# A Nanobody Against a Death on Curing Protein: Substitutions at the Interface

The target is a Death on curing protein from Selenomonadaceae; the sequence used may be one domain of it. Proteins of this family are best known as the toxin halves of bacterial toxin–antitoxin pairs.

Target sequence: MNVEYSVQLLLTDILQFHSDLEGSEIPVGEGVRDIALLEAAVNAPFQTFGGEDLFPELHEKAARLCYGIANNHAFIDGNKRTAVHAMEMFLLLNEKTLECTDDELENIILGVAEGSISYEKMACWIKEHI

The binder is a nanobody, numbered sequentially along the chain shown rather than by an antibody scheme.

Starting nanobody sequence: QVQLQESGGGLVQAGGSLRLSCAASGISLSFKVVAWYRQTPGKQRERIAIILTSFQEAYVDSVKGRFTISRDDAKNTMYLQMNSLIPEDTAVYYCNLHRFGGFHRDEFWGRGTQVTVSS

Predicted structure:
């Protein structure tokens, strides 16, 4: 039923988003602690097992992306803001808009980063707000 | 005051081309996401093209290969090149700008420009 049509964000997109959010003229790619961890977070939403998507639904992919960027600590700073921005851009590329208040958005990502909000709860929350 | 103003709409024969422009004032395109939407009477507004700050573009299937979004941040203007137009492309076209600042999000809309494609 759910055929894979999701447009993937690239590693270069995430690097640009991070640079943008620092409000900076810093070259894209500065402030990265571990590029391999970032690449893993970018690709995780599209992982398959036995030829089947591990995260078949758009909200599942968005949650996986956001959770990975927020918690893999691939950037020296700005991991939470970059995670949220990447999630929103991923949804926008795939014709969905995240509908919530700025406070709700900040609270959900703080909970993800501190471990009080599970991946499953994050995915459910996204589903209810797109 | 933020304003987005579309121009370049009008009447065109099927198979023809139009180039829409959207000039922004009171806000810079820098670090913002740019999109084009369209709306036909009685239907919800549809996002048809988007271009990110990283310049990745995405299009809905109905316009893919025919329409090209672009941005010129130095001129504070975004564009939609529309080729091989068909009557189904008849709609009001809106430019859209998303401002993101950490957790703060704002969205700005143009007033729209009519495109009419006759067969």
């Amino acid at each position: 039923m759910n055929v894979e049509y999701s447009v993937q964000l690239l590693l270069t997109d995430i690097l640009q988003f991070h640079s943008d959010l620092e409000g900076s003229e810093i070259p894209v790619g500065e402030g990265v602690r571990d590029i391999a961890l970032l690449e893993a977070a970018v690709n995780a939403p599209f992982q398959t097992f036995g030829g089947e998507d591990l995260f078949p639904e758009l909200h599942e992919k968005a949650a996986r992306l956001c959770y990975g960027i927020a918690n893999n600590h691939a950037f020296i700073d700005g991991n939470k803001r970059t995670a949220v921005h990447a999630m929103e851009m991923f949804l926008l590329l795939n014709e969905k808009t995240l509908e919530c208040t700025d406070d709700e958005l900040e609270n959900i990502i703080l909970g993800v980063a501190e471990g009080s909000i599970s991946y499953e709860k994050m995915a459910c929350w996204i589903k209810e707000h797109i | 005051q933020v304003q987005l103003q579309e121009s370049g709409g009008g009447l065109v024969q099927a198979g023809g081309s139009l180039r829409l422009s959207c000039a922004a004032s009171g806000i810079s395109l820098s670090f913002k996401v740019v999109a084009w939407y369209r709306q036909t009477p009685g239907k919800q507004r549809e996002r048809i093209a988007i271009i990110l700050t990283s310049f990745q573009e995405a299009y809905v299937d109905s316009v893919k290969g025919r329409f090209t979004i672009s941005r010129d941040d130095a001129k504070n203007t975004m564009y939609l090149q529309m080729n091989s137009l068909i009557p189904e492309d008849t709609a009001v076209y809106y430019c859209n700008l998303h401002r993101f600042g950490g957790f703060h999000r704002d969205e700005f809309w143009g007033r729209g420009t009519q495109v009419t494609v006759s067969s």

The site is a mostly helical surface with loops at its edges. Target residues F17, V84, M89, L92, L93, L105 and I109 give it a greasy character, while D13, D20, E88, D102 and E106 supply negative charge. The starting binder lays its CDR2 near D13, F17, D20 and L93, and its long CDR3 across the helices carrying H85, E88 and L105.

Both the structures and the binding effects here come from computation: models generate each interface and a score predicts its strength; nothing is measured. Each trial is compared with the working design, which changes only when a trial is predicted to improve on it.

## Trial 1: T53→A, G102→M, F103→A

The T53→A, G102→M, F103→A variant's affinity for the target is estimated to be lower than that of the working design, which stays as it is. In CDR2, T53 hydrogen-bonds to target D20; A53 loses that and only grazes Q16. In CDR3, F103 covers R81, V84, L105, E106 and I109, whereas A103 has little beyond a brush with D102. M102 does gain contact with L105 and E106. A likely reason for the drop is that alanine is too small to fill the space of the phenylalanine.

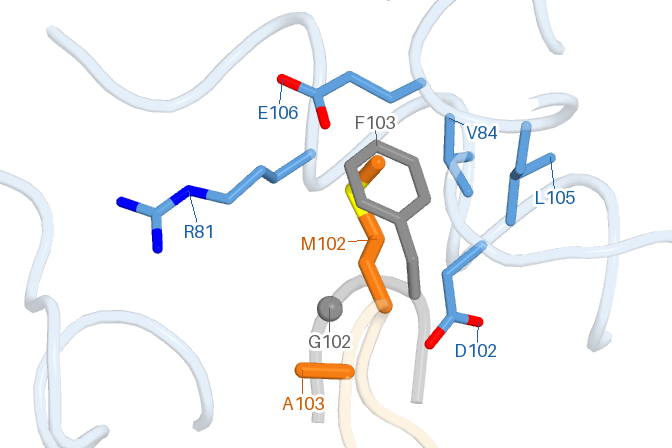
Close-up of F103→A and G102→M near target residues R81, V84, D102, L105 and E106, with the old side chains gray, the new ones orange and the target's residues blue. These views use one predicted model apiece and draw its polar contacts as dashes; some don't hold up in repeat predictions, and the text doesn't count them.

## Trial 2: S54→R, F100→Y, F103→V

Here is the predicted call for S54→R, F100→Y, F103→V: binding is far down, and the working design is kept. S54 in CDR2 hydrogen-bonds to target D13 and touches Q16; R54 keeps only a slight contact with Q16. Y100 holds the same neighbors as F100, namely H85, E88 and M89. V103 still meets V84, L105 and E106 but gives up R81 and I109. Valine's smaller side chain may account for part of the loss, though the trial cannot separate it from S54→R.

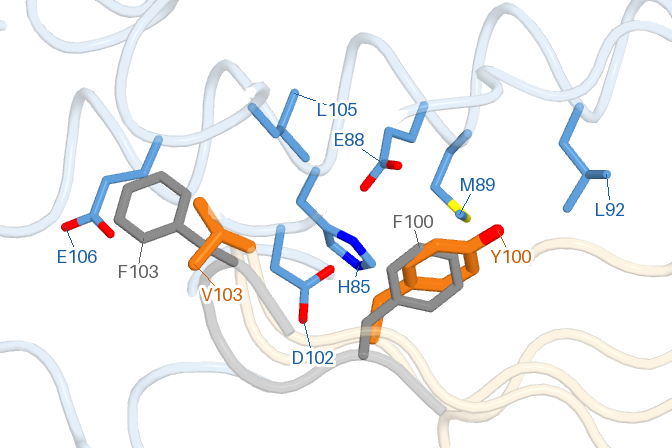
Close-up of F103→V and F100→Y, with target residues H85, E88, M89, L92, D102, L105 and E106.

## Trial 3: T53→N, F100→M, H104→R

T53→N, F100→M, H104→R is expected to weaken binding, so none of it is carried forward. The modelled pose shifts. N53 leaves target D20 for Q16, and M100 leaves E88 and M89 for F17, D20, L21 and R81, keeping H85. R104 replaces a histidine hydrogen bond to D102 with a salt bridge to the same residue. Elsewhere, binder S54 loses its packing against D13 and Q16. The new charge pair evidently does not make up for the rest, and with the whole pose moving, no single substitution can be blamed.

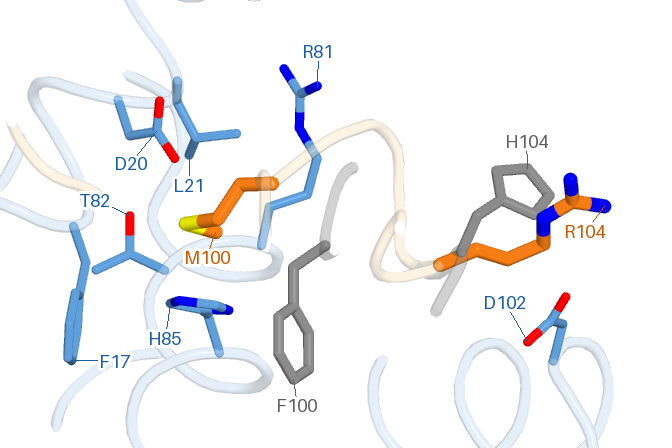
Close-up of F100→M and H104→R, with target residues F17, D20, L21, R81, T82, H85 and D102.

## Trial 4: L52→I, F100→H, R105→K

Note: L52→I, F100→H, R105→K is expected to weaken the complex with the target by a large margin; the working design stands. In CDR2, I52 keeps target L93 but loses F17. In CDR3, H100 keeps H85, adds L21, and drops E88 and M89. R105 forms salt bridges with both E88 and D102; K105 keeps only the one to E88, although its side chain still hydrogen-bonds to the backbone of C100 and now of L98. One plausible inference is that histidine, more polar than phenylalanine, suits the greasy patch around M89 less well.

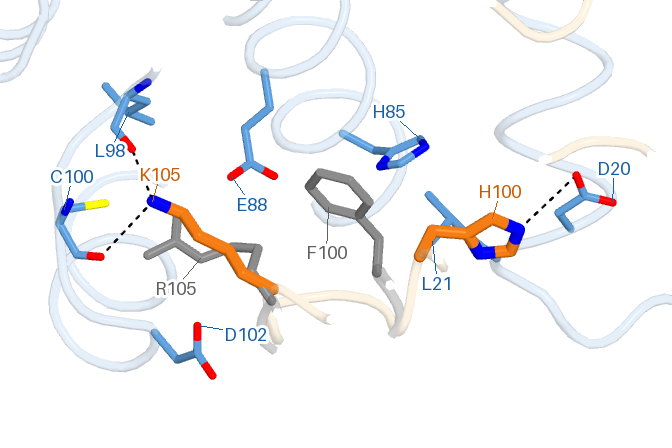
Close-up of R105→K and F100→H, with target residues D20, L21, H85, E88, L98, C100 and D102.

## Trial 5: L52→G, S54→R, R105→N

The L52→G, S54→R, R105→N variant's affinity for the target is estimated to be far lower than that of the working design, which is retained. Before the change, L52 rests against target F17 and L93, S54 bonds to D13, and R105 bridges E88 and D102. Afterward the model offers no placement reliable enough to read contacts from. Asparagine carries no charge, so it cannot rebuild those salt bridges, which probably contributes.

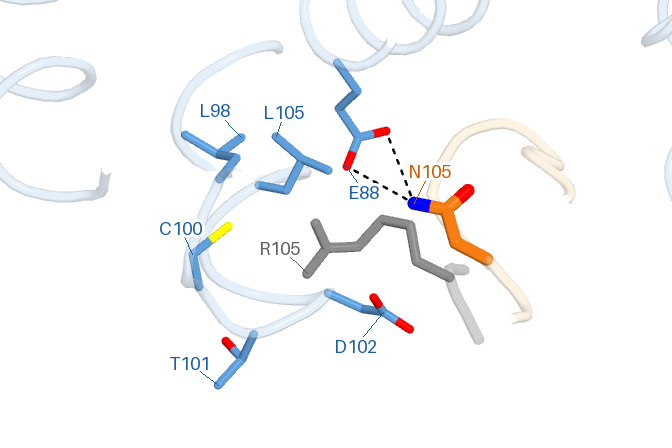
Close-up of R105→N, with target residues E88, L98, C100, T101, D102 and L105.

## Trial 6: V33→T, S54→P, F103→L

Here is the modelled call for V33→T, S54→P, F103→L: binding is down, and the working design does not change. T33, in CDR1, still touches target M89. P54 keeps Q16 but loses D13, while neighboring T53 swaps its hydrogen bond from D20 to D13. L103 retains V84, E106 and I109 and gives up R81 and L105. Proline's side chain has no polar group with which to replace the serine's bond to D13, a possible part of the cost.

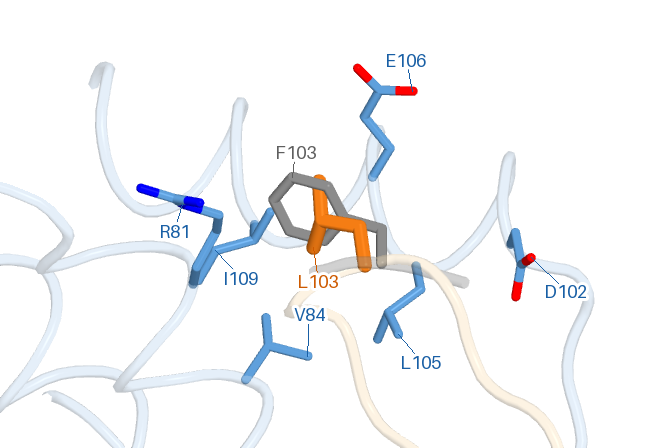
Close-up of F103→L, with target residues R81, V84, D102, L105, E106 and I109.

## Trial 7: F31→A, F100→M, H104→R

F31→A, F100→M, H104→R is expected to weaken binding, and the working design remains in place. The pose shifts again. A31, in CDR1, still reaches target D20 and adds Q16. M100 moves to F17, L21 and R81 while keeping H85, and R104 touches D102 and forms a salt bridge with E25. Binder K32 also gains a salt bridge with D20. Against this, T53 loses its hydrogen bond to D20 and L52 its contact with F17. Extra charge pairs again fail to offset the changes, and the contacts do not show which substitution matters most.

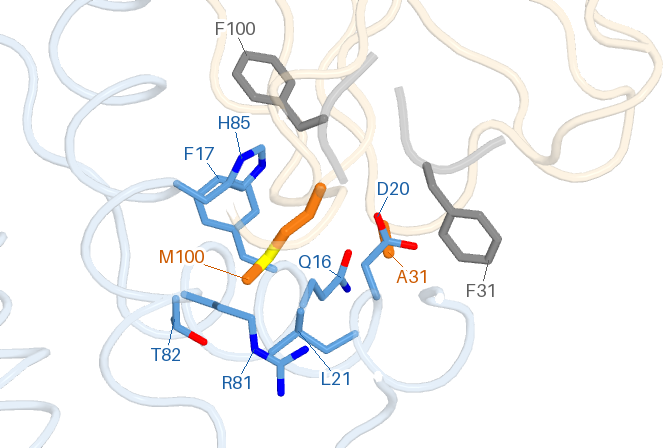
Close-up of F100→M and F31→A, with target residues Q16, F17, D20, L21, R81, T82 and H85.

## Trial 8: T53→S, S54→T, F103→L

Note: T53→S, S54→T, F103→L is expected to leave the complex with the target about as strong as before; the working design is not replaced. S53 has only light contact with target F17 and D20, without the threonine's hydrogen bond. T54 loses the bond to D13 but touches D13, Q16 and F17. L103 holds V84, L105 and E106, missing R81 and I109. The likeliest reading is that these are modest changes in size and polarity whose small gains and losses roughly cancel.

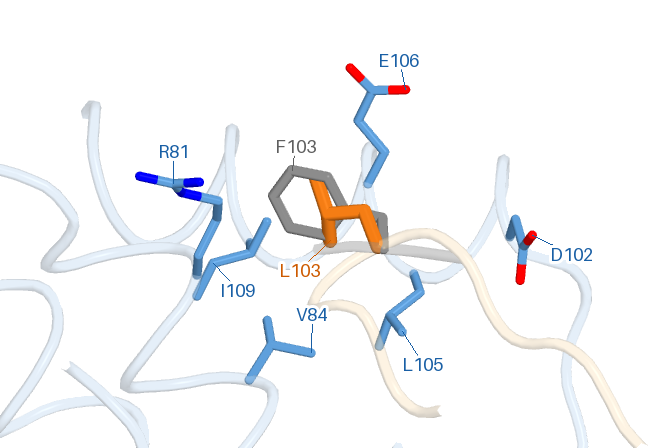
Close-up of F103→L, with target residues R81, V84, D102, L105, E106 and I109.

## Trial 9: H98→R, G101→D, F103→Y

The H98→R, G101→D, F103→Y variant's affinity for the target is estimated to be higher than that of the working design, so all three substitutions are carried forward. H98 and G101, both in CDR3, have no steady target contact beforehand. R98 now lies against L92, and the side chain of D101 hydrogen-bonds to S24 and to the backbone of E25, despite sitting near E25's like charge. Y103 keeps R81, V84, E106 and I109 but not L105. New contacts from two formerly idle positions may explain the gain, though their shares are unknown.

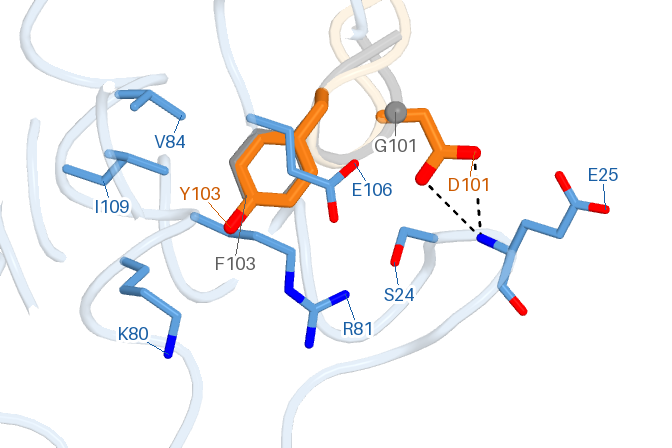
Close-up of F103→Y and G101→D, with target residues S24, E25, K80, R81, V84, E106 and I109.

## Trial 10: I50→E, L52→Y, R105→L

Here is the computed call for I50→E, L52→Y, R105→L: binding is far down, and the working design from trial 9 holds. I50 sits against target L92, L52 against M89 and L93, and R105 bridges E88 and D102. The new model is too uncertain to give contacts. The chemistry does suggest a mismatch: E50 puts a charge where a greasy side chain had met L92, and L105 removes one that had met two acids.

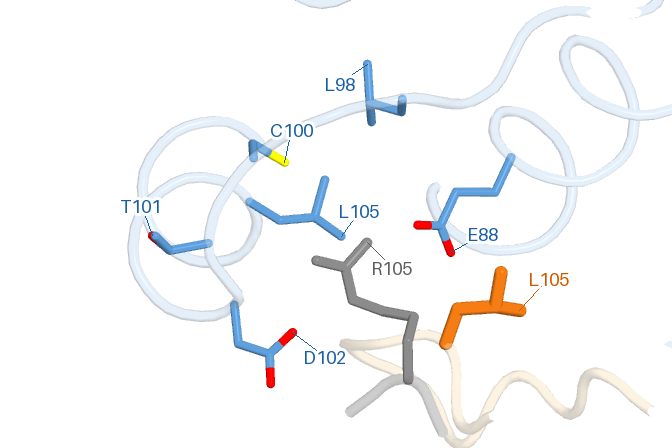
Close-up of R105→L, with target residues E88, L98, C100, T101, D102 and L105.

## Trial 11: T53→I, Y59→I, H104→P

T53→I, Y59→I, H104→P is expected to weaken binding severely, and nothing is carried forward. T53 and H104 hydrogen-bond to target D20 and D102, while Y59, at the end of CDR2, has only slight contact with E95. No trustworthy placement emerges for the variant. Neither isoleucine nor proline has a side chain able to restore the two lost hydrogen bonds, a reasonable but partial explanation.

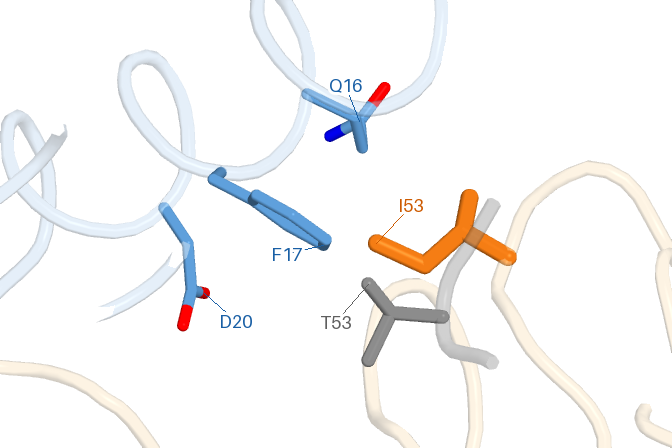
Close-up of T53→I, with target residues Q16, F17 and D20.

## Trial 12: F31→A, T53→S, F100→Y

Note: F31→A, T53→S, F100→Y is expected to strengthen the complex with the target, and all three join the working design. A31 still touches target D20, and S53 keeps the hydrogen bond to D20. Y100 stays on H85 and M89 while letting go of E88 and L92. Binder R47, in the framework, gains a hydrogen bond to T97; D101 loses its bond to S24 but rests on E25. The contacts are largely preserved rather than multiplied, so they do not clearly explain the gain.

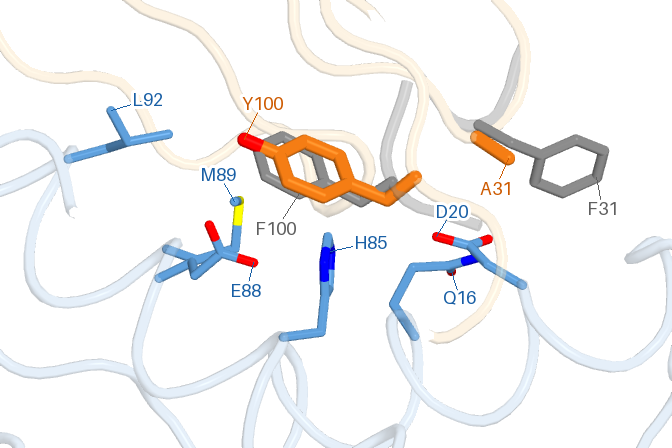
Close-up of F100→Y and F31→A, with target residues Q16, D20, H85, E88, M89 and L92.

## Trial 13: I50→V, S53→K, Y100→H

The I50→V, S53→K, Y100→H variant's affinity for the target is estimated to be far lower than that of the working design, which stays as trial 12 left it. V50 keeps target L92 and adds L93, and H100 keeps H85 and M89. K53, however, trades the hydrogen bond with D20 for contact with Q16, and L52 loses M89. The long lysine probably fits less well than the small serine, but the contacts alone hardly account for so large a drop.

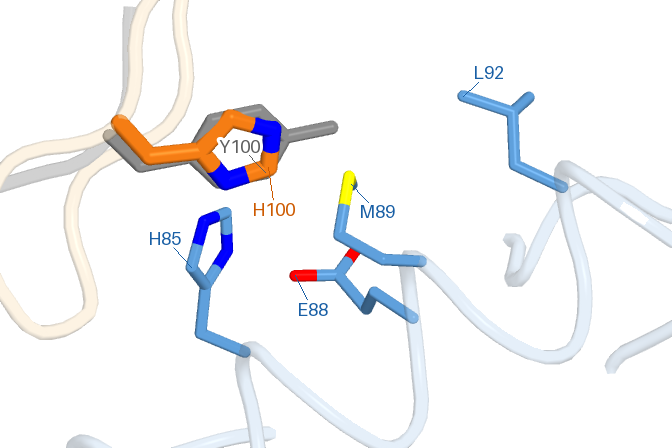
Close-up of Y100→H, with target residues H85, E88, M89 and L92.

## Trial 14: I50→L, S53→G, D101→T

Here is the predicted call for I50→L, S53→G, D101→T: binding is down, and the working design is unchanged. L50 still covers target L92. G53 loses the hydrogen bond to D20 and merely skims Q16. T101 turns from S24 and E25 to I26. K32 gains a salt bridge with D20, but L52 loses F17. Glycine has no side chain to replace the serine's hydroxyl, a likely contributor.

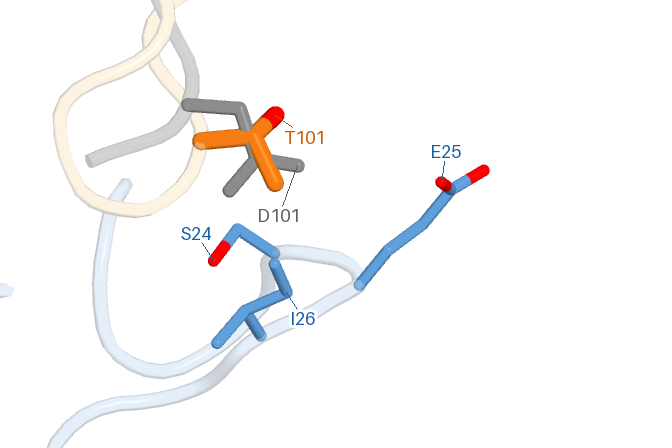
Close-up of D101→T, with target residues S24, E25 and I26.

## Trial 15: Y100→R, Y103→L, R105→G

Y100→R, Y103→L, R105→G is expected to weaken binding greatly, so the working design is kept. R100 holds target H85 and forms a salt bridge with E88, but loses M89. L103 keeps V84, E106 and I109 without R81. G105 abandons both salt bridges, to E88 and D102, leaving a faint contact with D102. Glycine's lack of a charged side chain probably matters here, and the new arginine at 100 does not compensate.

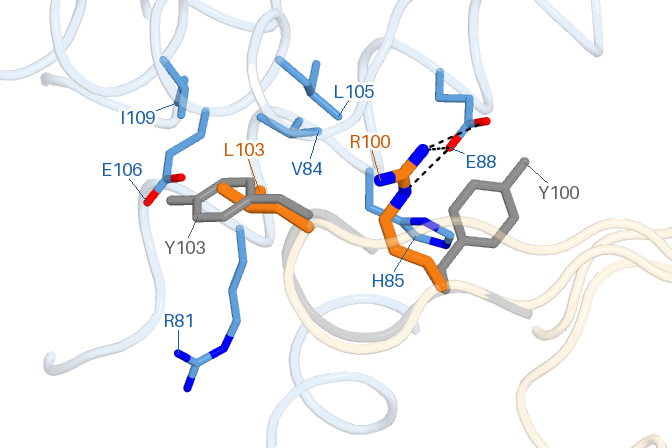
Close-up of Y103→L and Y100→R, with target residues R81, V84, H85, E88, L105, E106 and I109.

## The final design

The overall best is the design from trial 12. It differs from the start by F31→A, T53→S, H98→R, F100→Y, G101→D and F103→Y, and is predicted to bind far better than the start.

Final nanobody sequence: QVQLQESGGGLVQAGGSLRLSCAASGISLSAKVVAWYRQTPGKQRERIAIILSSFQEAYVDSVKGRFTISRDDAKNTMYLQMNSLIPEDTAVYYCNLRRYDGYHRDEFWGRGTQVTVSS

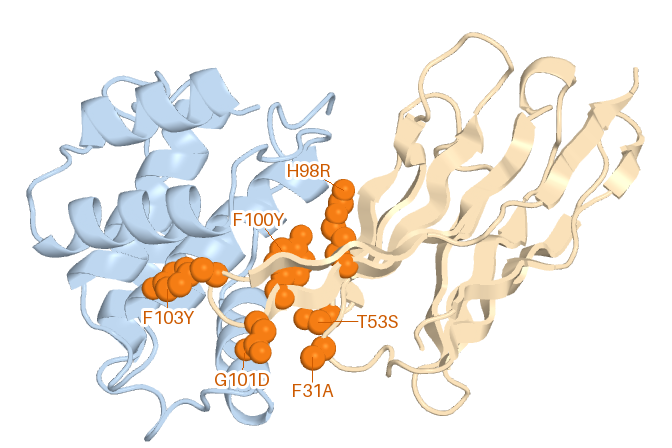
The whole final complex, with the target pale blue, the binder pale orange and the side chains that differ from the start shown as orange spheres.

## What this target wants from a binder

The predictions favor an arginine at binder position 105, facing target E88 and D102. Lysine, asparagine, leucine and glycine all appear in variants predicted to be far weaker, though always beside other substitutions.

Positions 100 and 103 favor large aromatic side chains over the helices. Tyrosine is present at both in the best design; methionine, histidine and arginine at 100 appear only in weaker variants. At 103, alanine and valine do too, while leucine ranges from neutral to much worse depending on its companions.

In CDR2, position 53 favors a small hydroxyl residue near D20, with serine or threonine ahead of alanine, glycine, asparagine, lysine or isoleucine. Position 54 favors serine near D13; threonine looks tolerable, arginine and proline do not. Positions 50 and 52 favor the original isoleucine and leucine against the greasy patch of L92, L93 and F17, and a charge at 50 looks especially unwise. H104 is best left alone, since arginine and proline come only with losses.

Finally, R98 and D101 arrive together in a predicted gain, so their separate worth stays open, as does that of A31, which appears in both a weaker and a stronger variant.